Variants of a minibinder against a DUF4440 domain-containing protein

The target is a DUF4440 domain-containing protein from Bacteroidota.

Target sequence: MKRFAILFTVILAFTSTVQAQTTEDSVKITINQLFEGMKNADTVLLKSAFTDDPILQTVATNKKKQVYIKSDKFKDFVKFIGDQKVGEADERVEFETIRIDGPLAMVWAPYQFYYKGKFHHCGVNSFQLVRIDNNWKIQYLIDTRQKDCNK

Starting binder sequence: MEEEIKKVVKEVIKEVLPHMGAWVFIFIIAIARKRLIKEHGLKDEDDDLLIELADELLDEYEAEQ

This is the structural model for those sequences.
């Protein structure tokens, strides 16, 4: 009886670990679909990474060093990515932190943006994703931008 | 061609910068390229100059904000 209970407990712990790692990989897949869509000017793939009405924002600083937020309309983002030539918009990320609680994920992803093969800017992407119908979708993306990177 | 690129890029920056954030550089290039092709006959060999000037002019405009 006790030996069967111990074995059952170990199996459950092992399966929980495997599920967590494959869940992280599925979150990365969604975010990589965004950047692959951007690089290939593929608006179908790009849209597949997002919920229907996501929030896209950037943190900006004015002359007076006051922090404020700028927003992009998702439809405009999709349209103008589709207007790029293939290979022009190349965002490269590092998945620094992924945290998952059931159907919610957050991702902290430092990035470097290249345009037509040339470094343009860097920053950090902060993603919020939701799992809908077993698929991770980006609901919220806010970033920072700067040119003073060692890249 | 350089002066035509500068004029069109400056116009596009003023139109889009108040309304756009993280992706503004991509938007400026997309809009300006279409206008320059249509109105000034921008060719493929001019595209690198467009991108360079758009980057410079956007940086200058943002520094004035």

Every structure and binding outcome here comes from computation rather than measurement.

1. The binder's loop residue W23 rests against target M38, F77 and E91, and its E64, in helix 3, makes a backbone hydrogen bond to target K63. How does W23H+E64Y alter the way the binder recognises the target? Prediction: Recognition is essentially unchanged, so the starting design remains the parent. H23 contacts target M38, F77 and F113 and hydrogen-bonds to E91, while Y64 only grazes K63. The smaller ring appears to be an adequate substitute for tryptophan.

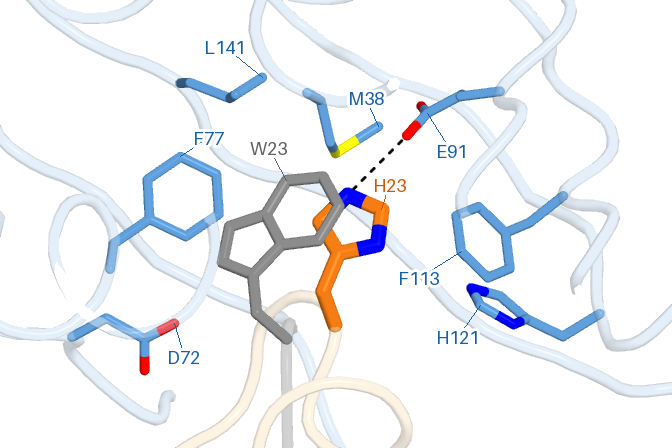
W23H is shown with the old side chain in gray, the new one in orange, and target residues including M38, F77 and E91 in blue. Dashes in these pictures mark polar contacts in a single prediction; the text goes by what most predictions agree on, which may be fewer bonds.

2. Binder A30, in helix 2, lies against target F80. Will A30H let the binder engage the target more strongly? Prediction: No, about as strongly. H30 keeps that contact and hydrogen-bonds to the backbone of target D83, a gain perhaps offset by the cost of removing water from a polar ring.

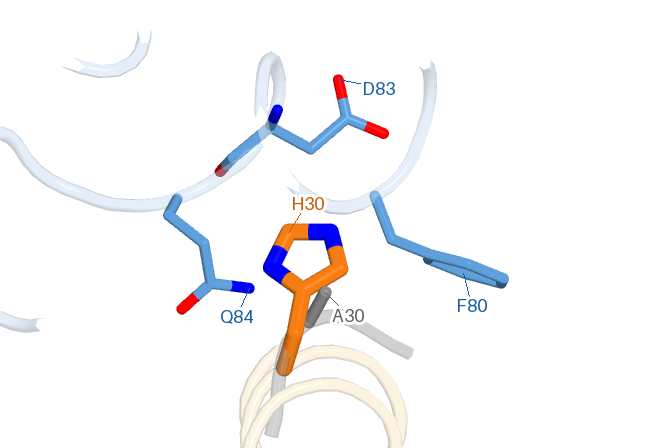
A30H is shown with target F80, D83 and Q84.

3. Binder K34, in helix 2, forms a salt bridge with target D83 near the like-charged K79, and binder E64 bonds to target K63. Does K34R+E64D improve affinity for the target? Prediction: No, affinity is steady. Both mutations preserve charge, and the salt bridge and backbone bond survive, which probably explains the similar result.

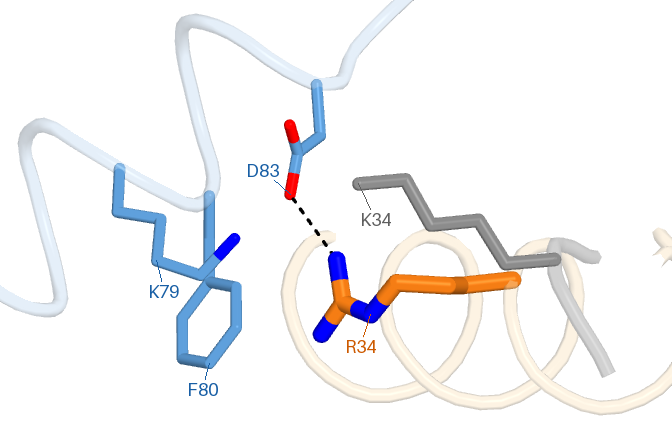
K34R is shown with target K79, F80 and D83.

4. Binder F25, in helix 2, sits against target Y115 and H120, while binder D48, in helix 3, pairs with target K116. How does F25Q+D48E alter recognition? Prediction: Recognition worsens. The variant cannot be placed reliably on the target, so its contacts are unknown. Losing the aromatic ring is a plausible cause, but the two effects cannot be separated.

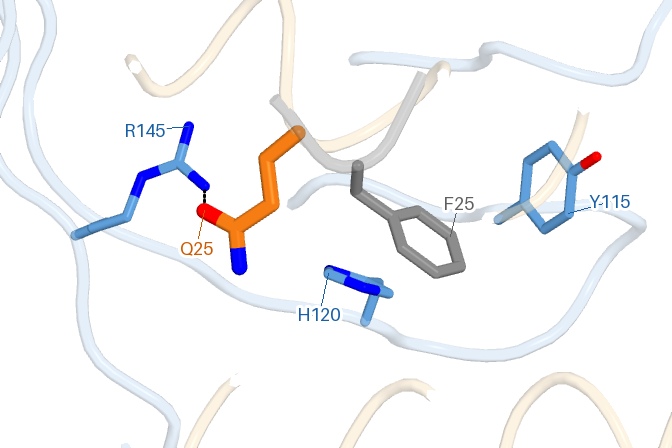
F25Q is shown with target Y115, H120 and R145.

5. G21, in the binder's loop, makes a backbone hydrogen bond to target D72. Will G21L let the binder engage more strongly? Prediction: No, about as strongly. L21 loses that bond and only brushes target K70, S71 and D72. Binder M20 may compensate by gaining contact with target Y68 and a backbone bond with S71.

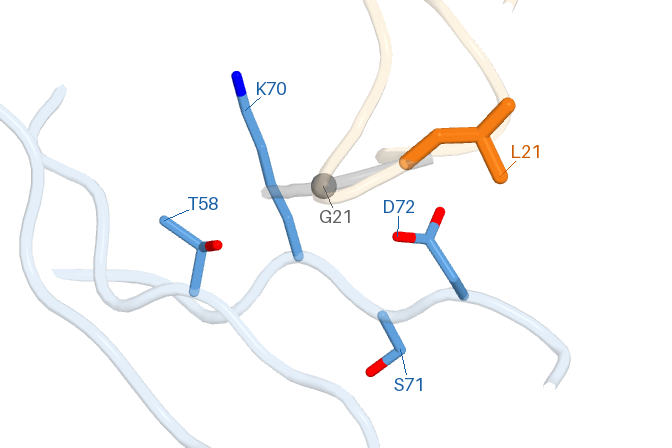
G21L is shown with target T58, K70, S71 and D72.

6. Binder I26, in helix 2, nestles among target I81, Q84, F113 and Y115, with a backbone hydrogen bond to Q84. Does I26F improve affinity? Prediction: No, affinity drops. No dependable model of the complex emerges, though a rigid ring may fit poorly in a space that suits branched isoleucine.

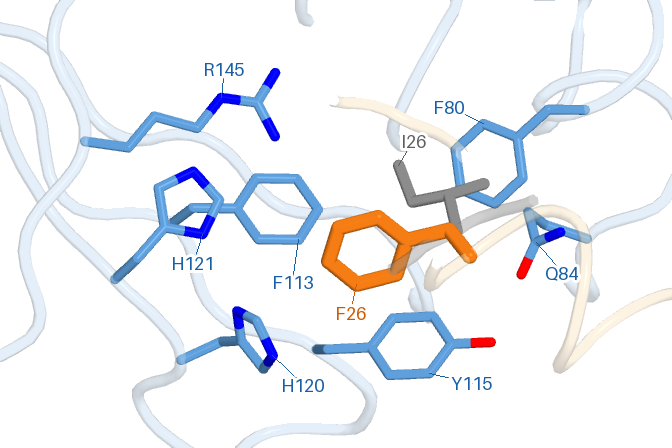
I26F is shown with target residues including Q84, F113 and Y115.

7. In the binder's helix 2, F25 touches target Y115 and H120, and F27 touches target D72, D76, F77 and F80. How does F25V+F27Y change recognition? Prediction: Recognition worsens. Y27 leaves target D72 and hydrogen-bonds to the backbone of F77. V25 no longer reaches target Y115, and binder D55 loses its salt bridge to target K147. Reduced packing at position 25 may be responsible, though neither mutation is tested alone.

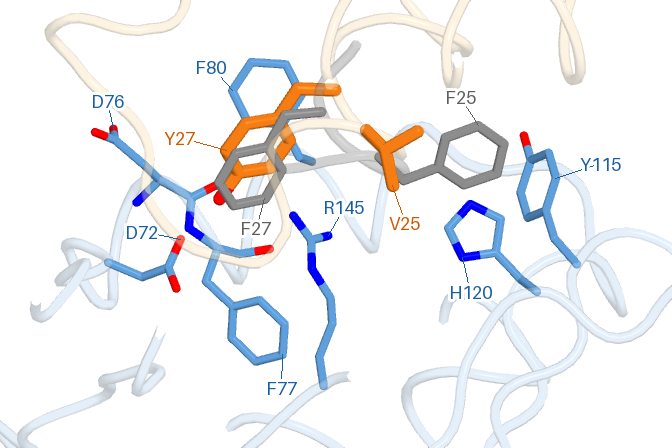
F25V+F27Y is shown with target residues including F77, F80, Y115 and H120.

8. Further along helix 2, binder I31 contacts target F80, and binder K34 pairs with target D83. Will I31M+K34N strengthen engagement? Prediction: No, it stays about the same. M31 still meets F80, while N34 gives up the salt bridge. Relief from repulsion by target K79 may balance that loss.

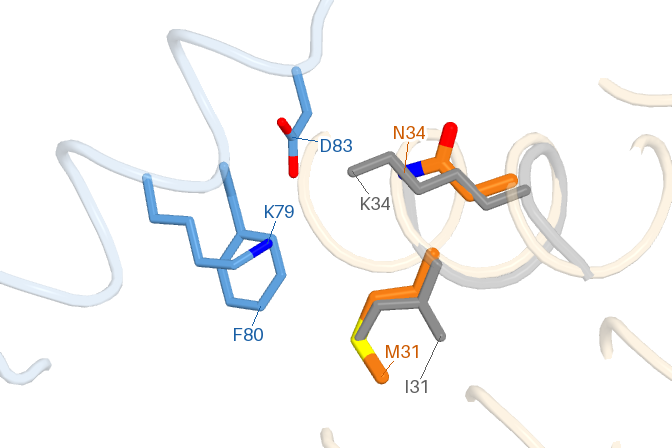
I31M+K34N is shown with target K79, F80 and D83.

9. A22, in the binder's loop, makes a backbone hydrogen bond to target D72. Does A22K improve affinity? Prediction: Yes, affinity improves greatly, and this variant becomes the parent. K22 forms a salt bridge with target E91, hydrogen-bonds to N125, lies against Y111, D143 and R145, and makes backbone bonds with T58, H121 and R145. Binder W23 also gains a hydrogen bond to target E91, and binder E62 a salt bridge to target R145. The long, positive side chain seems to fill an acidic, polar pocket beyond alanine's reach.

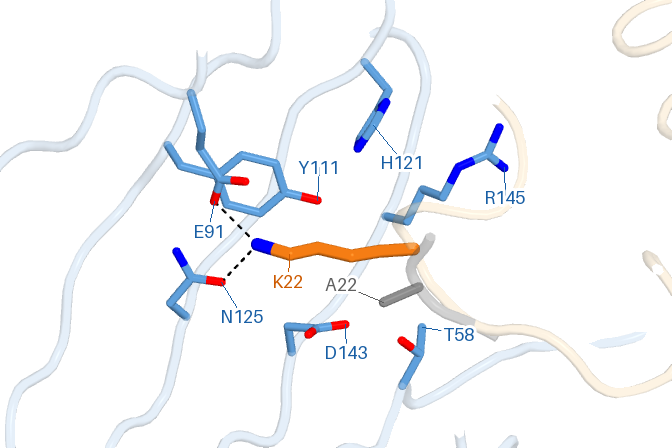
A22K is shown with target residues including E91, Y111, N125 and D143.

10. Binder E62, in helix 3, now pairs with target R145. How does E62H alter recognition? Prediction: Recognition worsens. H62 makes no lasting contact with the target, probably because a mostly neutral histidine cannot replace glutamate's attraction to arginine.

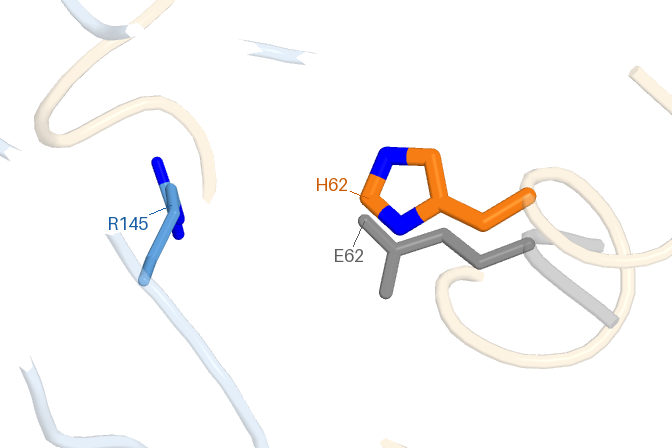
E62H is shown with target R145.

11. In this parent, binder I26 contacts target I81, Q84, A89 and F113. Will I26Y let the binder engage more strongly? Prediction: No, less strongly. Y26 additionally reaches target M38 and Y115, but the backbone bond to Q84 disappears, and binder A30 parts from target F80. As with phenylalanine, the ring may be too bulky for the helix to seat well.

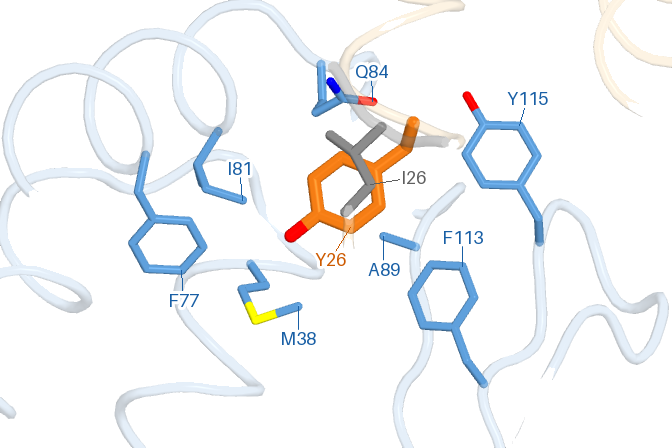
I26Y is shown with target residues including M38, I81, Q84 and F113.

12. Binder I29, in helix 2, leans on target Y115. Does I29W improve affinity? Prediction: No, affinity drops sharply. W29 still touches Y115, but binder R33 loses its packing against target K85 and its salt bridge with E88. The large indole likely displaces this neighbour one helical turn away.

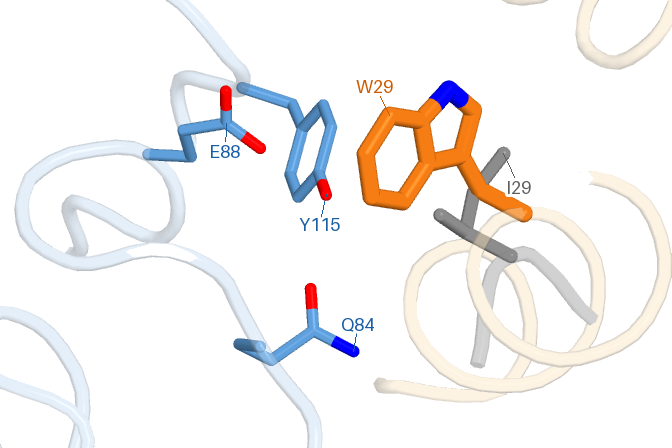
I29W is shown with target Q84, E88 and Y115.

13. Binder F25 lies against target Y115 and H120. How does F25H affect recognition? Prediction: Recognition worsens greatly. H25 keeps only H120, and other contacts shift, with binder K22 losing its backbone bond to target R145. Together with the glutamine and valine variants, this suggests that the site needs a nonpolar ring spanning Y115 and H120.

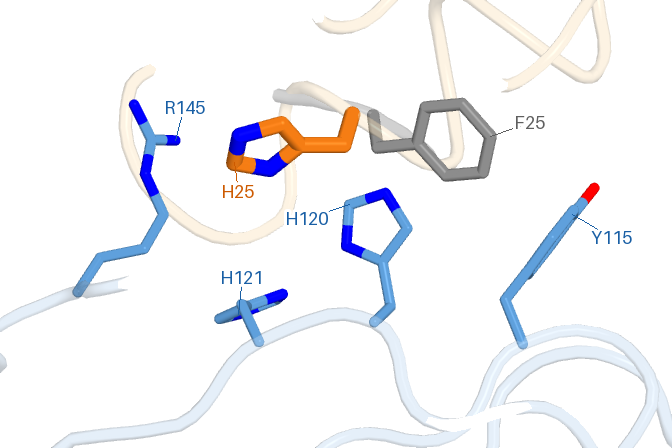
F25H is shown with target Y115, H120, H121 and R145.

14. Binder A30 touches target F80. Will A30L let the binder engage more strongly? Prediction: No, less strongly. L30 meets target D83 and Q84 instead, and binder K22 trades its contact with target Y111 and backbone bonds to H121 and R145 for contacts with D72 and L141. Since histidine keeps F80 and is tolerated in the earlier parent, the problem may be shape more than size.

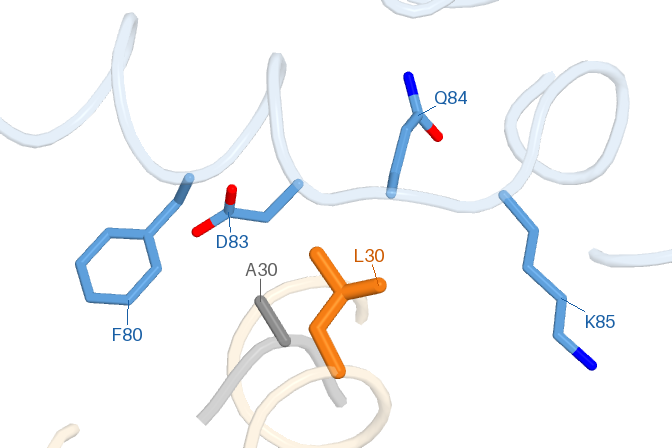
A30L is shown with target F80, D83, Q84 and K85.

15. E64, near the binder's C-terminus, makes a backbone hydrogen bond to target K63. Does E64D alone improve affinity? Prediction: No, affinity is steady. D64 has only glancing contact with K63, suggesting that this end of the helix contributes little.

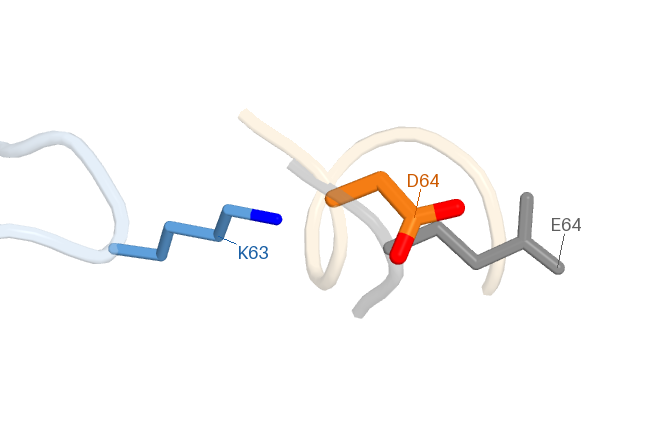
E64D is shown with target K63.

16. Binder L17, in helix 1, makes a backbone hydrogen bond to target K70, and binder F27 contacts target D72, F77 and F80. How does L17W+F27Y alter recognition? Prediction: Recognition improves, and both mutations join A22K in the parent. W17 keeps the bond and adds packing against K70, Y27 adds a hydrogen bond to D72, and binder M20 gains a backbone bond to K70. Any of these could help, so neither mutation can take sole credit.

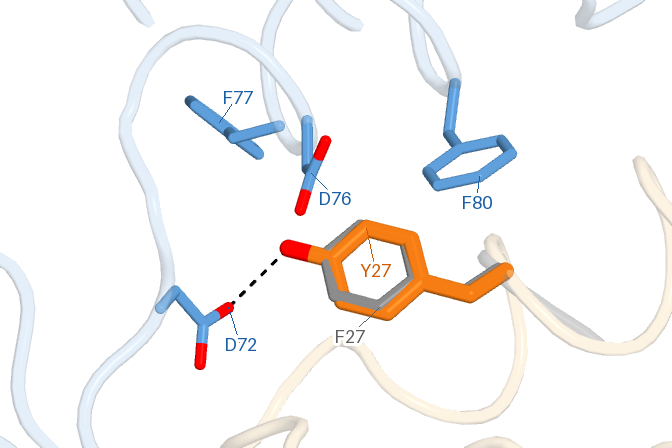
F27Y is shown with target D72, D76, F77 and F80.

17. Binder Y27 hydrogen-bonds to target D72 and rests against D72, F77 and F80. Will Y27A let the binder engage more strongly? Prediction: Yes, much more strongly, and the mutation is kept. A27 touches only F80, while binder W23, I26 and A30 gain contacts with target D72, F80 and D83, respectively. Binder K22 loses packing against target R145, as does W23 against target F113. Removing the ring may let its neighbours settle closer, though the contacts do not fully explain so large a gain.

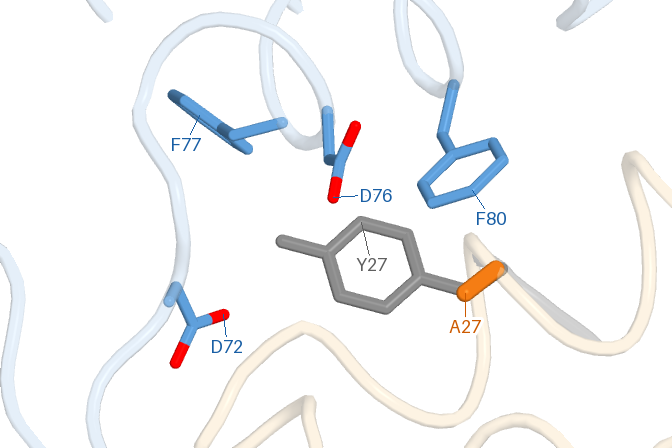
Y27A is shown with target D72, D76, F77 and F80.

The best design overall carries L17W+A22K+F27A relative to the start. It is predicted to bind far better, with a confidently modelled interface.

Final binder sequence: MEEEIKKVVKEVIKEVWPHMGKWVFIAIIAIARKRLIKEHGLKDEDDDLLIELADELLDEYEAEQ

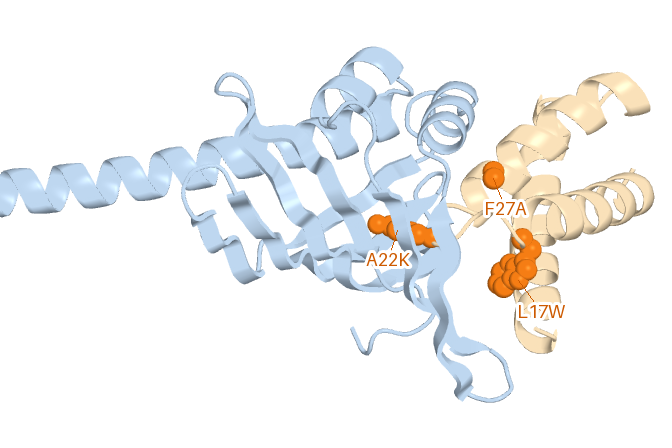
The final complex is shown with the target in pale blue, the binder in pale orange, and the side chains that differ from the start as orange spheres.

Against this target, the predictions favor a lysine at binder position 22, reaching target E91, N125 and D143, and a closely fitted nonpolar face on helix 2. On that face, binder F25 spans target Y115 and H120, I26 fits among target I81, Q84 and F113, I29 meets target Y115, and alanines at 27 and 30 sit against target F80. An acidic residue at binder position 62 is favored opposite target R145. Tryptophan at 17 may help, though it is never tested alone, and positions 21, 23, 31, 34 and 64 tolerate the substitutions tried.

The predictions disfavor smaller or more polar side chains at binder position 25, aromatic rings at 26, tryptophan at 29, leucine at 30 and loss of the charge at 62. They also prefer alanine to tyrosine at 27, so a side chain that touches more of the target does not necessarily give stronger predicted binding.